Scientist: How does this minibinder sit on its target, a bacterial carrier domain-containing protein?

Target: MITRKQSLDLVIQRLGSLALELGKPALLNADESTHLFGDAAHLDSIGLVTLIADLEQDIFNQFGKRVTLADEKAMSRLTSPFRRVGLLADYMVEVVNKV

Starting design: SKKKKIKKLQRKFIKKLRKLRKRVKKEKVYLTEEQVAFLIYINAKKMAKENGADFKEVLKSFKELGEFFKDDLIKGEGGEGDEIFLEVVYNNN

Computed backbone of the complex, before any changes:
């Protein structure tokens, strides 16, 4: 099981790592309101899918669960979970804790 | 071997990209950068799972292939290719 705090910390920590790799220092100080993808966002599409793939690996390494964060269900939601850090963190809790 | 599995999947994905490129050019309906990125992600995840290959290694390889084809699949802002994208990604063709 994952808590919202654990989920948020994972996203922020991975964004910090990607900030260095992508040359986007604004991501070093990310919080729940940080724009990930879309309007006023810090990531391009390749950066976003890289983040998603890295988070799936992190979830497997820490919780032993193999999840898919970006599937057809995620992409058809009325509110995209990939727009902001907090939304992604909430969505990860939902996906990881599902029976 | 792991490298042999990845090369097999590369050849399969190259065939898909060539078929998509031909269709995009024929219909003159192009994809967005976002659609190409998710095409790469979804195919890498699916093919890695189906073939017992490491997803991160397959994704890395497919990202390189996508960069090679990017200029042929994306023109201008794109966005007219939503139907082609959904068909290719979610209908496995």
């Amino acid at each position: 099981m994952i808590t919202r705090k654990q989920s948020l910390d994972l996203v922020i920590q991975r964004l910090g790592s990607l900030a260095l790799e992508l040359g986007k220092p604004a991501l070093l100080n990310a919080d729940e309101s940080t724009h990930l993808f879309g309007d006023a966002a810090h990531l391009d599409s390749i950066g976003l899918v890289t983040l998603i793939a890295d988070l799936e690996q992190d979830i497997f390494n820490q919780f032993g669960k193999r999840v898919t964060l970006a599937d057809e269900k995620a992409m058809s939601r009325l509110t995209s979970p990939f727009r902001r850090v907090g939304l992604l963190a909430d969505y990860m809790v939902e996906v990881v804790n599902k029976v | 071997s792991k490298k042999k599995k990845i090369k097999k999947l590369q050849r399969k994905f190259i065939k898909k990209l060539r078929k998509l490129r031909k269709r995009v050019k024929k219909e003159k309906v192009y994809l967005t950068e976002e659609q190409v990125a998710f095409l790469i992600y979804i195919n890498a995840k699916k093919m890695a799972k189906e073939n017992g290959a490491d997803f991160k290694e397959v994704l890395k390889s497919f990202k390189e292939l996508g960069e090679f084809f990017k200029d042929d699949l994306i023109k201008g802002e794109g966005g007219e290719g939503d139907e082609i994208f959904l068909e290719v990604v979610y209908n496995n063709n």

Colleague: All structures and binding effects here are computed, not measured. On binder helix 2, Glu34 meets target Phe37, Ala37 meets target Ser45, and Phe38 and Tyr41 cover target Val49, Ile52, Ala70 and Met75. From helix 3, Lys63 hydrogen-bonds to target Thr50, while helix 4 rests against target Glu72 and Met75.

Scientist: Does the binder mutation Glu67Ala retain, exceed or fall short of the starting binding?

Colleague: It is predicted to far exceed it, and becomes the running best. On helix 3, glutamate only grazes target Ile46, whereas alanine settles against it, and binder Glu33 gains contacts with target Asp44 and Ser45. A small nonpolar group probably suits this hydrophobic spot beside an acid.

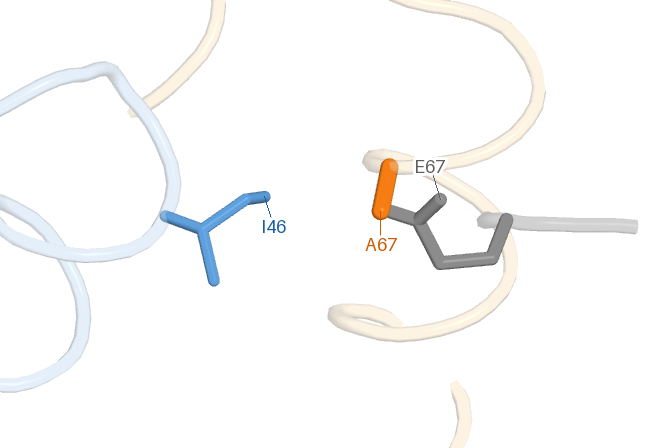
Glu67Ala beside target Ile46, with the old side chain gray, the new one orange and target residues blue. Throughout, dashed lines are the polar contacts of just the one model drawn; a bond that most other predictions lack is treated as absent in the text.

Scientist: How would you characterise Glu34Lys?

Colleague: Predicted binding is greatly impaired. Glu34 touches target Phe37 and Leu48 and hydrogen-bonds to Ser80. Lysine reverses the charge and cannot accept that bond, which may be why the variant has no reliable placement.

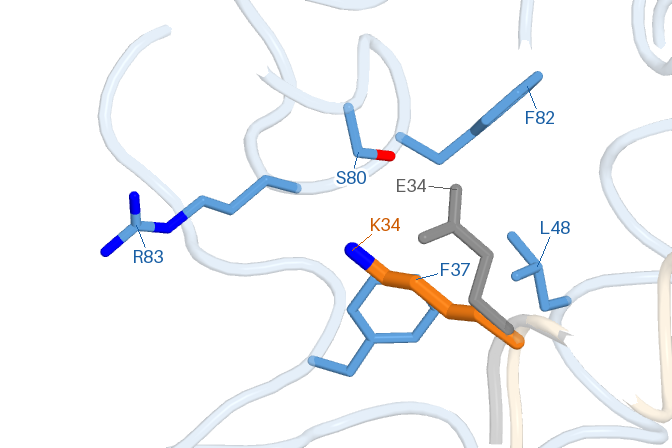
Glu34Lys laid onto the earlier pose, near target Phe37, Ser80 and Arg83.

Scientist: Does Glu33Asn + Lys63Leu + Lys70His enhance binding?

Colleague: No, modelled binding drops sharply, and the docking becomes uncertain. In the running best, Glu33 hydrogen-bonds to target Ser45, Lys63 bonds to target Thr50, and Lys70 forms a salt bridge with target Asp44. No single mutation can take the blame.

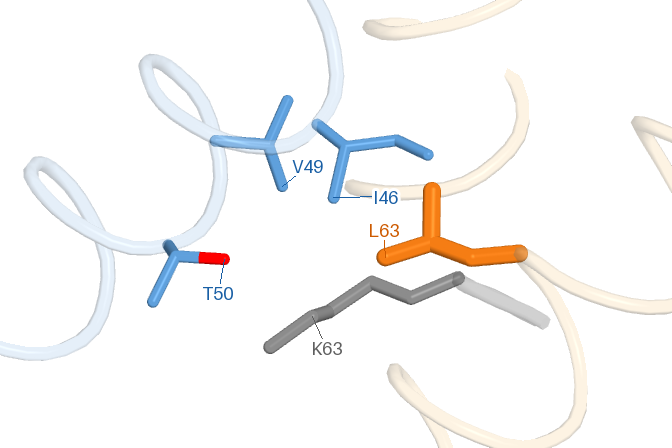
Lys63Leu with target Ile46, Val49 and Thr50.

Scientist: Does Leu86Arg make the binder stickier?

Colleague: Yes, it is predicted to be stickier, and is carried forward. Leucine on helix 4 has no lasting target contact, while arginine brushes target Glu72, Met75 and Ser76. Attraction to the glutamate may help, though the contact is light.

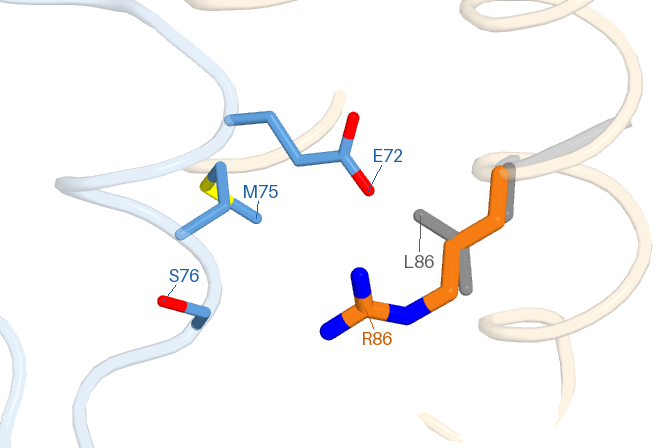
Leu86Arg near target Glu72, Met75 and Ser76.

Scientist: How does Val88Phe compare with the running best?

Colleague: It retains about the same predicted binding and is not adopted. Neither side chain steadily engages the target from this helix 4 position.

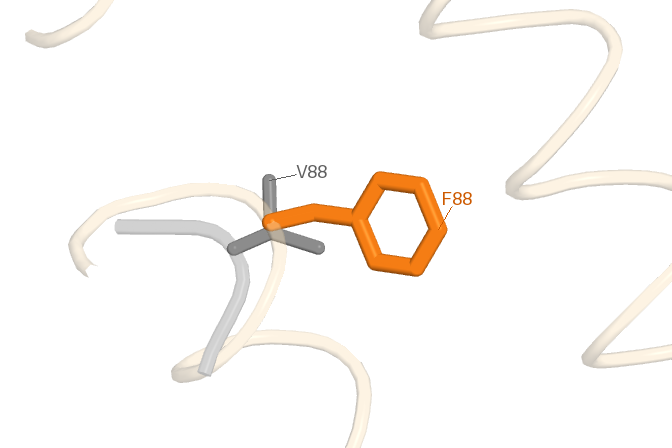
Val88Phe, with no target residue close enough to draw.

Scientist: What is the outcome of Ala37His?

Colleague: Severely impaired binding is expected. Alanine nestles against target Ser45, Leu48 and Val49. With histidine, no convincing arrangement emerges, probably because the ring lacks room.

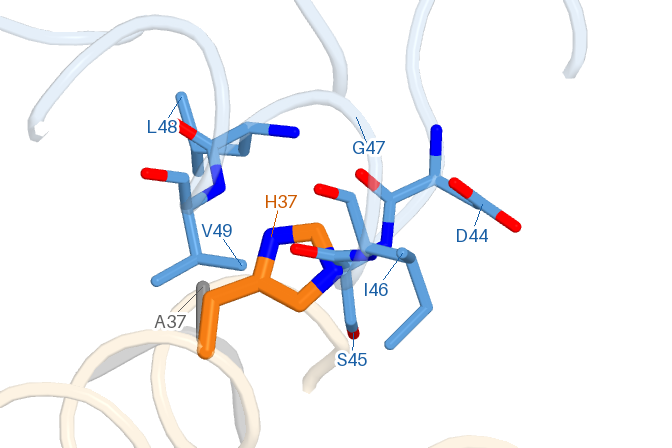
Ala37His overlaid on the earlier pose, by target Ser45, Leu48 and Val49.

Scientist: Is binding enhanced by Lys63Thr?

Colleague: No, it is predicted to fall steeply. Lysine lies against target Val49 and bonds to Thr50, while threonine touches only target Ile46. It seems too short to reach the polar partner.

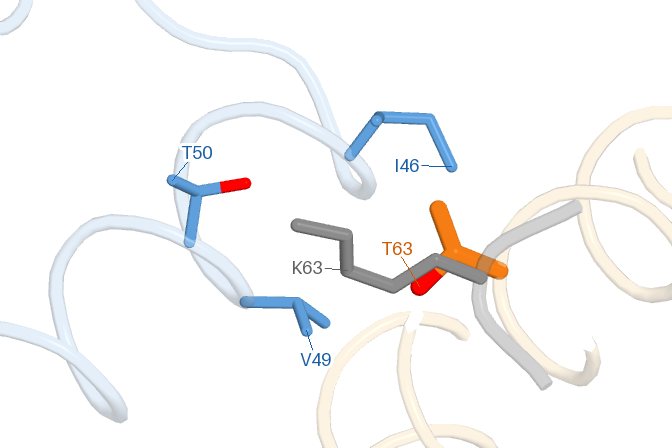
Lys63Thr among target Ile46, Val49 and Thr50.

Scientist: Is the binder stickier with Glu34Asp + Val36Tyr + Tyr41His?

Colleague: No, it is modelled as much less sticky, with no dependable binding mode. Beforehand, Glu34 bonds to target Ser80, Val36 touches target Ser45, and Tyr41 spans target Val49, Ile52, Ala53 and Ala70 while bonding to Glu56. Lost reach or added bulk could each matter, but their effects are not separated.

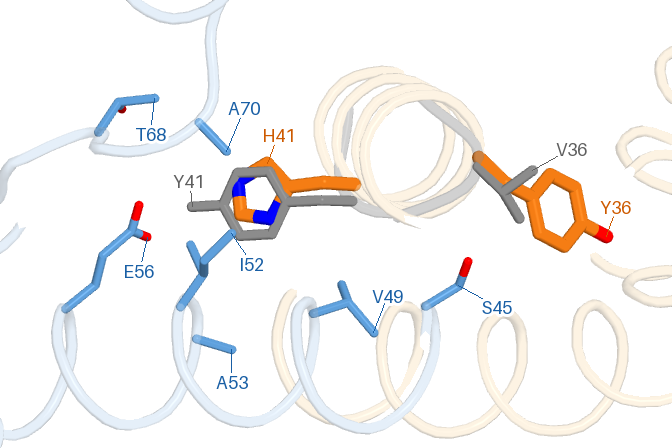
Tyr41His and Val36Tyr superimposed on the earlier pose, with target Ser45, Ile52 and Glu56.

Scientist: Does Phe38Ala match, exceed or trail the running best?

Colleague: It trails in predicted binding. The ring contacts target Ala70, Asp71, Ala74, Met75 and Phe82, and alanine keeps only Met75, presumably leaving this largely nonpolar patch underfilled.

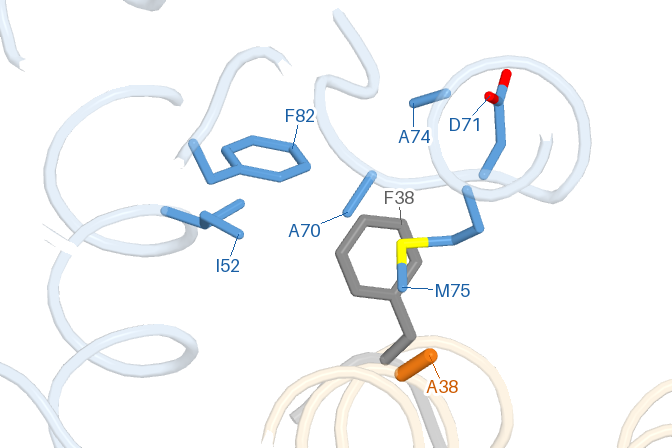
Phe38Ala facing target Ala70, Met75 and Phe82.

Scientist: How does Ala37Leu fare?

Colleague: Computed binding is greatly impaired. Leucine trades target Val49 for Ile52, and binder Glu33 loses its backbone hydrogen bond to target Ser45. Even nonpolar bulk appears to disturb the seating of helix 2.

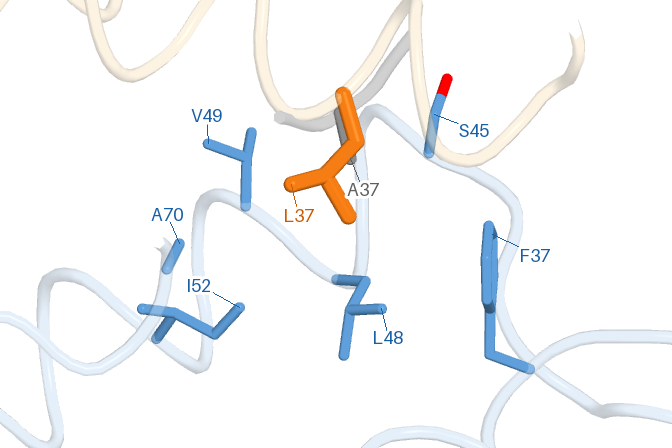
Ala37Leu with target Ser45, Leu48, Val49 and Ile52.

Scientist: Does Phe38Lys enhance binding?

Colleague: No, a large reduction is predicted. Lysine still reaches target Met75 and Phe82 but loses Ala70, Asp71 and Ala74. Putting a charge in this greasy patch is probably costly.

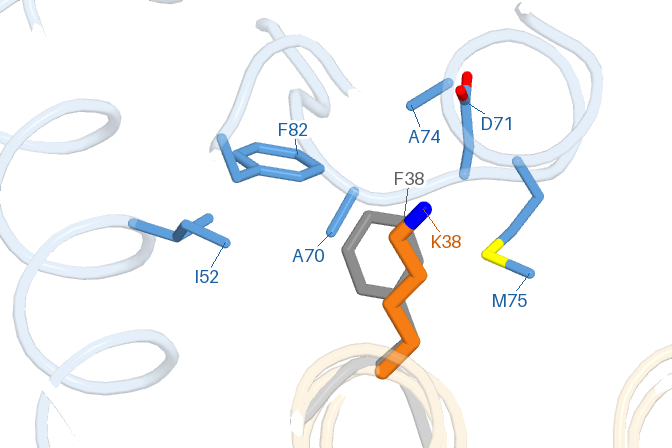
Phe38Lys near target Ala74, Met75 and Phe82.

Scientist: Does Lys63His make it stickier?

Colleague: No, it is expected to be far less sticky. Histidine bonds to target Ser45 and touches Ile46, but the Thr50 bond goes, and binder Glu33 loses part of its hold on target Ser45. The new bond apparently cannot compensate.

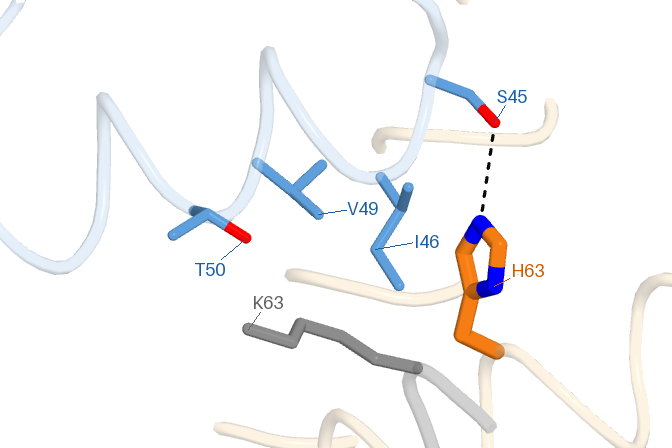
Lys63His beside target Ser45, Ile46 and Thr50.

Scientist: Where does Ala37Glu stand against the running best?

Colleague: Its predicted binding falls far short, with no trustworthy placement. Glutamate brings both bulk and charge to alanine's niche by target Leu48 and Val49, and either could be the trouble.

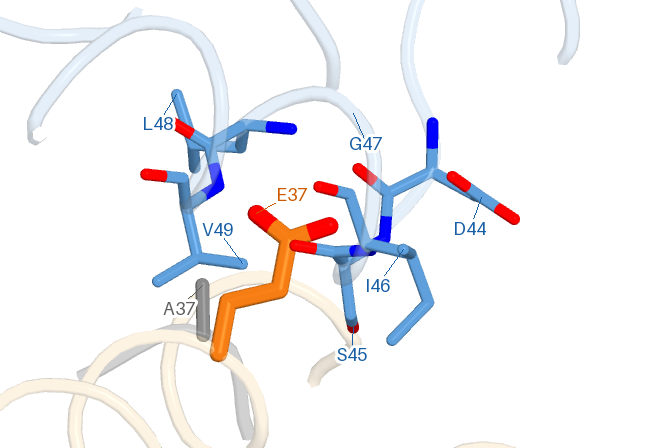
Ala37Glu laid onto the earlier pose, near target Asp44, Leu48 and Val49.

Scientist: How would you describe the effect of Phe38Asn?

Colleague: Modelled binding is heavily impaired. Of the ring's partners, only target Met75 remains. As with lysine, polarity seems to add a penalty beyond losing the ring.

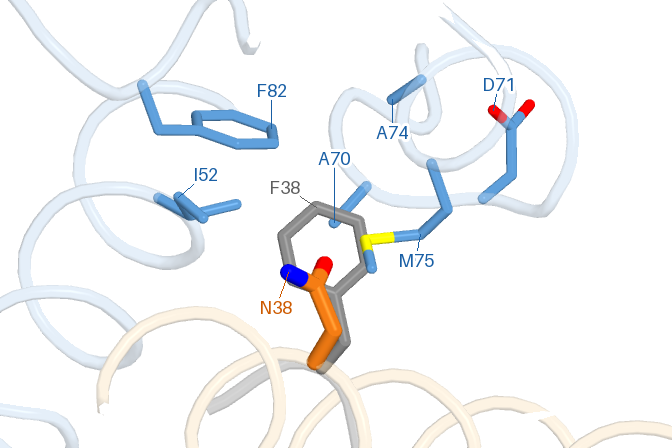
Phe38Asn opposite target Ala70, Met75 and Phe82.

Scientist: Does Ala67Glu improve binding?

Colleague: No, this reversal reduces predicted binding. Glutamate keeps contact with target Ile46 but sits near target Asp44, and binder Glu33 loses its backbone bond to target Ser45. That suggests alanine helps partly by avoiding charge repulsion.

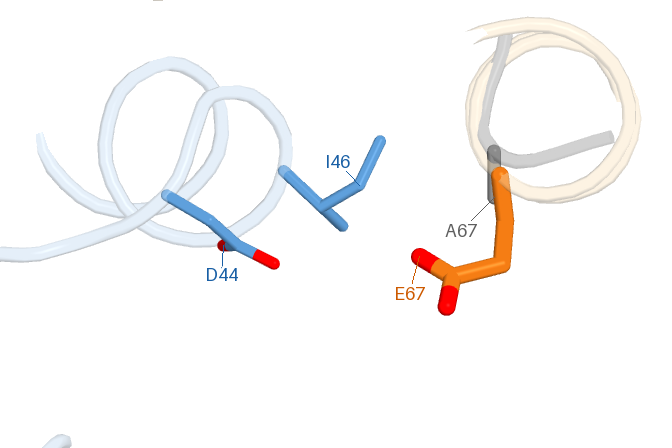
Ala67Glu with target Asp44 and Ile46.

Scientist: Is Glu34Trp any stickier?

Colleague: No, it is computed to be much less sticky. Tryptophan preserves contact with target Phe37, Leu48 and Met75 but loses the Ser80 bond, and binder Phe38 and Tyr41 shed some packing. Extra hydrophobic surface seems a poor substitute for the carboxylate.

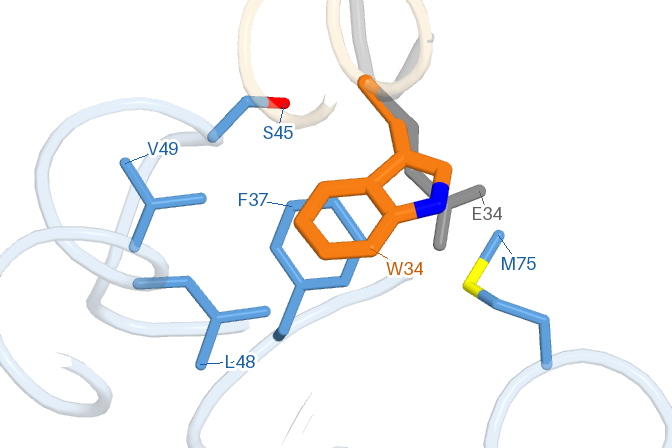
Glu34Trp near target Phe37, Leu48 and Met75, with the old binder laid onto the new pose.

Scientist: Does Ala37Gly retain, exceed or fall short of the running best's binding?

Colleague: It is predicted to fall short. Glycine loses target Leu48 and only skims Ser45 and Val49. Alanine's methyl probably fills the space and steadies the helix, though removing it costs less than enlarging it.

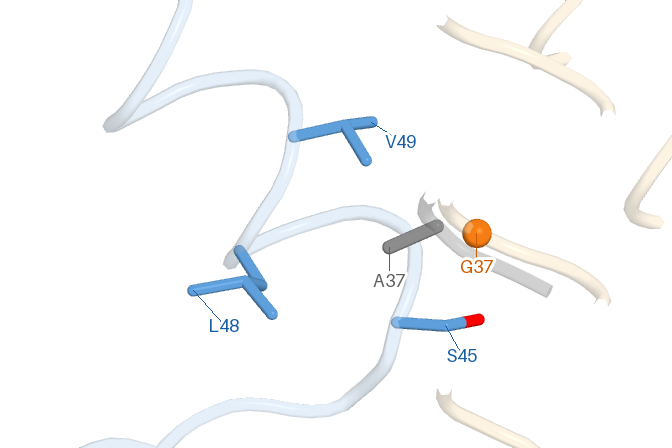
Ala37Gly by target Ser45, Leu48 and Val49.

Scientist: What is the outcome of Ala53Leu + Lys56Met + Val88Phe?

Colleague: Predicted binding improves, and all three are kept. On helix 3, Lys56 only grazes target Gln57, whereas methionine rests on target Ala53 and Gln57. Binder positions 53, in a loop, and 88 make no steady target contact before or after. Methionine's packing is a plausible contributor, and Val88Phe alone is neutral, but the credit belongs to the set.

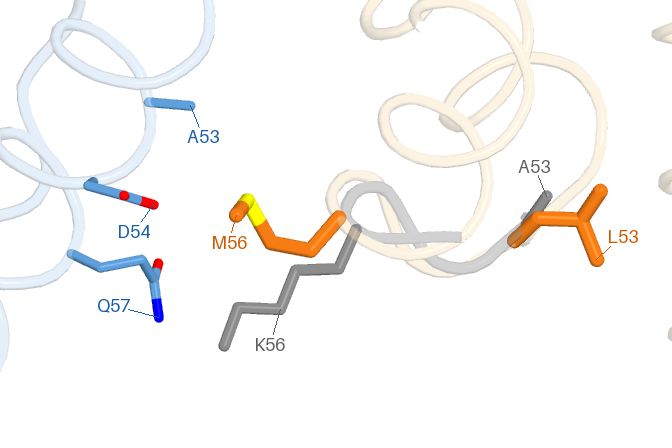
Binder mutations Lys56Met and Ala53Leu, with target Ala53, Asp54 and Gln57.

Scientist: Which design is best overall?

Colleague: The one carrying Ala53Leu + Lys56Met + Glu67Ala + Leu86Arg + Val88Phe. It is predicted to bind far better than the start, with a confidently modelled interface in which binder Arg86 forms a salt bridge with target Glu72.

Final design: SKKKKIKKLQRKFIKKLRKLRKRVKKEKVYLTEEQVAFLIYINAKKMAKENGLDFMEVLKSFKELGAFFKDDLIKGEGGEGDEIFREFVYNNN

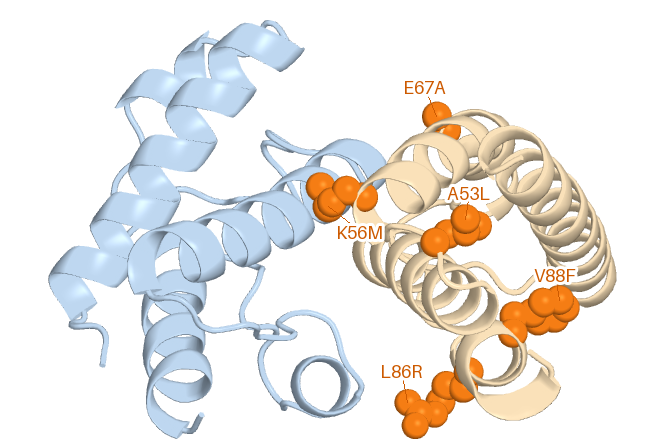
The final complex, with the target pale blue, the binder pale orange and side chains that differ from the start as orange spheres.

Scientist: So what does this target want from a binder?

Colleague: The predictions favor a closely fitted helix 2: glutamate at 34 to bond with target Ser80, alanine at 37 against target Leu48 and Val49, and phenylalanine at 38 over target Met75 and Phe82. On helix 3, they favor lysine at 63 reaching target Thr50 and a small, uncharged residue at 67 beside target Ile46. On helix 4, they prefer arginine at 86, near target Glu72. Binder Glu33, Tyr41, Met56 and Lys70 also carry contacts, though none is changed alone.

They disfavor enlarging or removing the methyl at binder position 37, small or polar replacements at 38, giving up the hydrogen bonds to target Ser80 and Thr50, and an acid at binder position 67, close to target Asp44.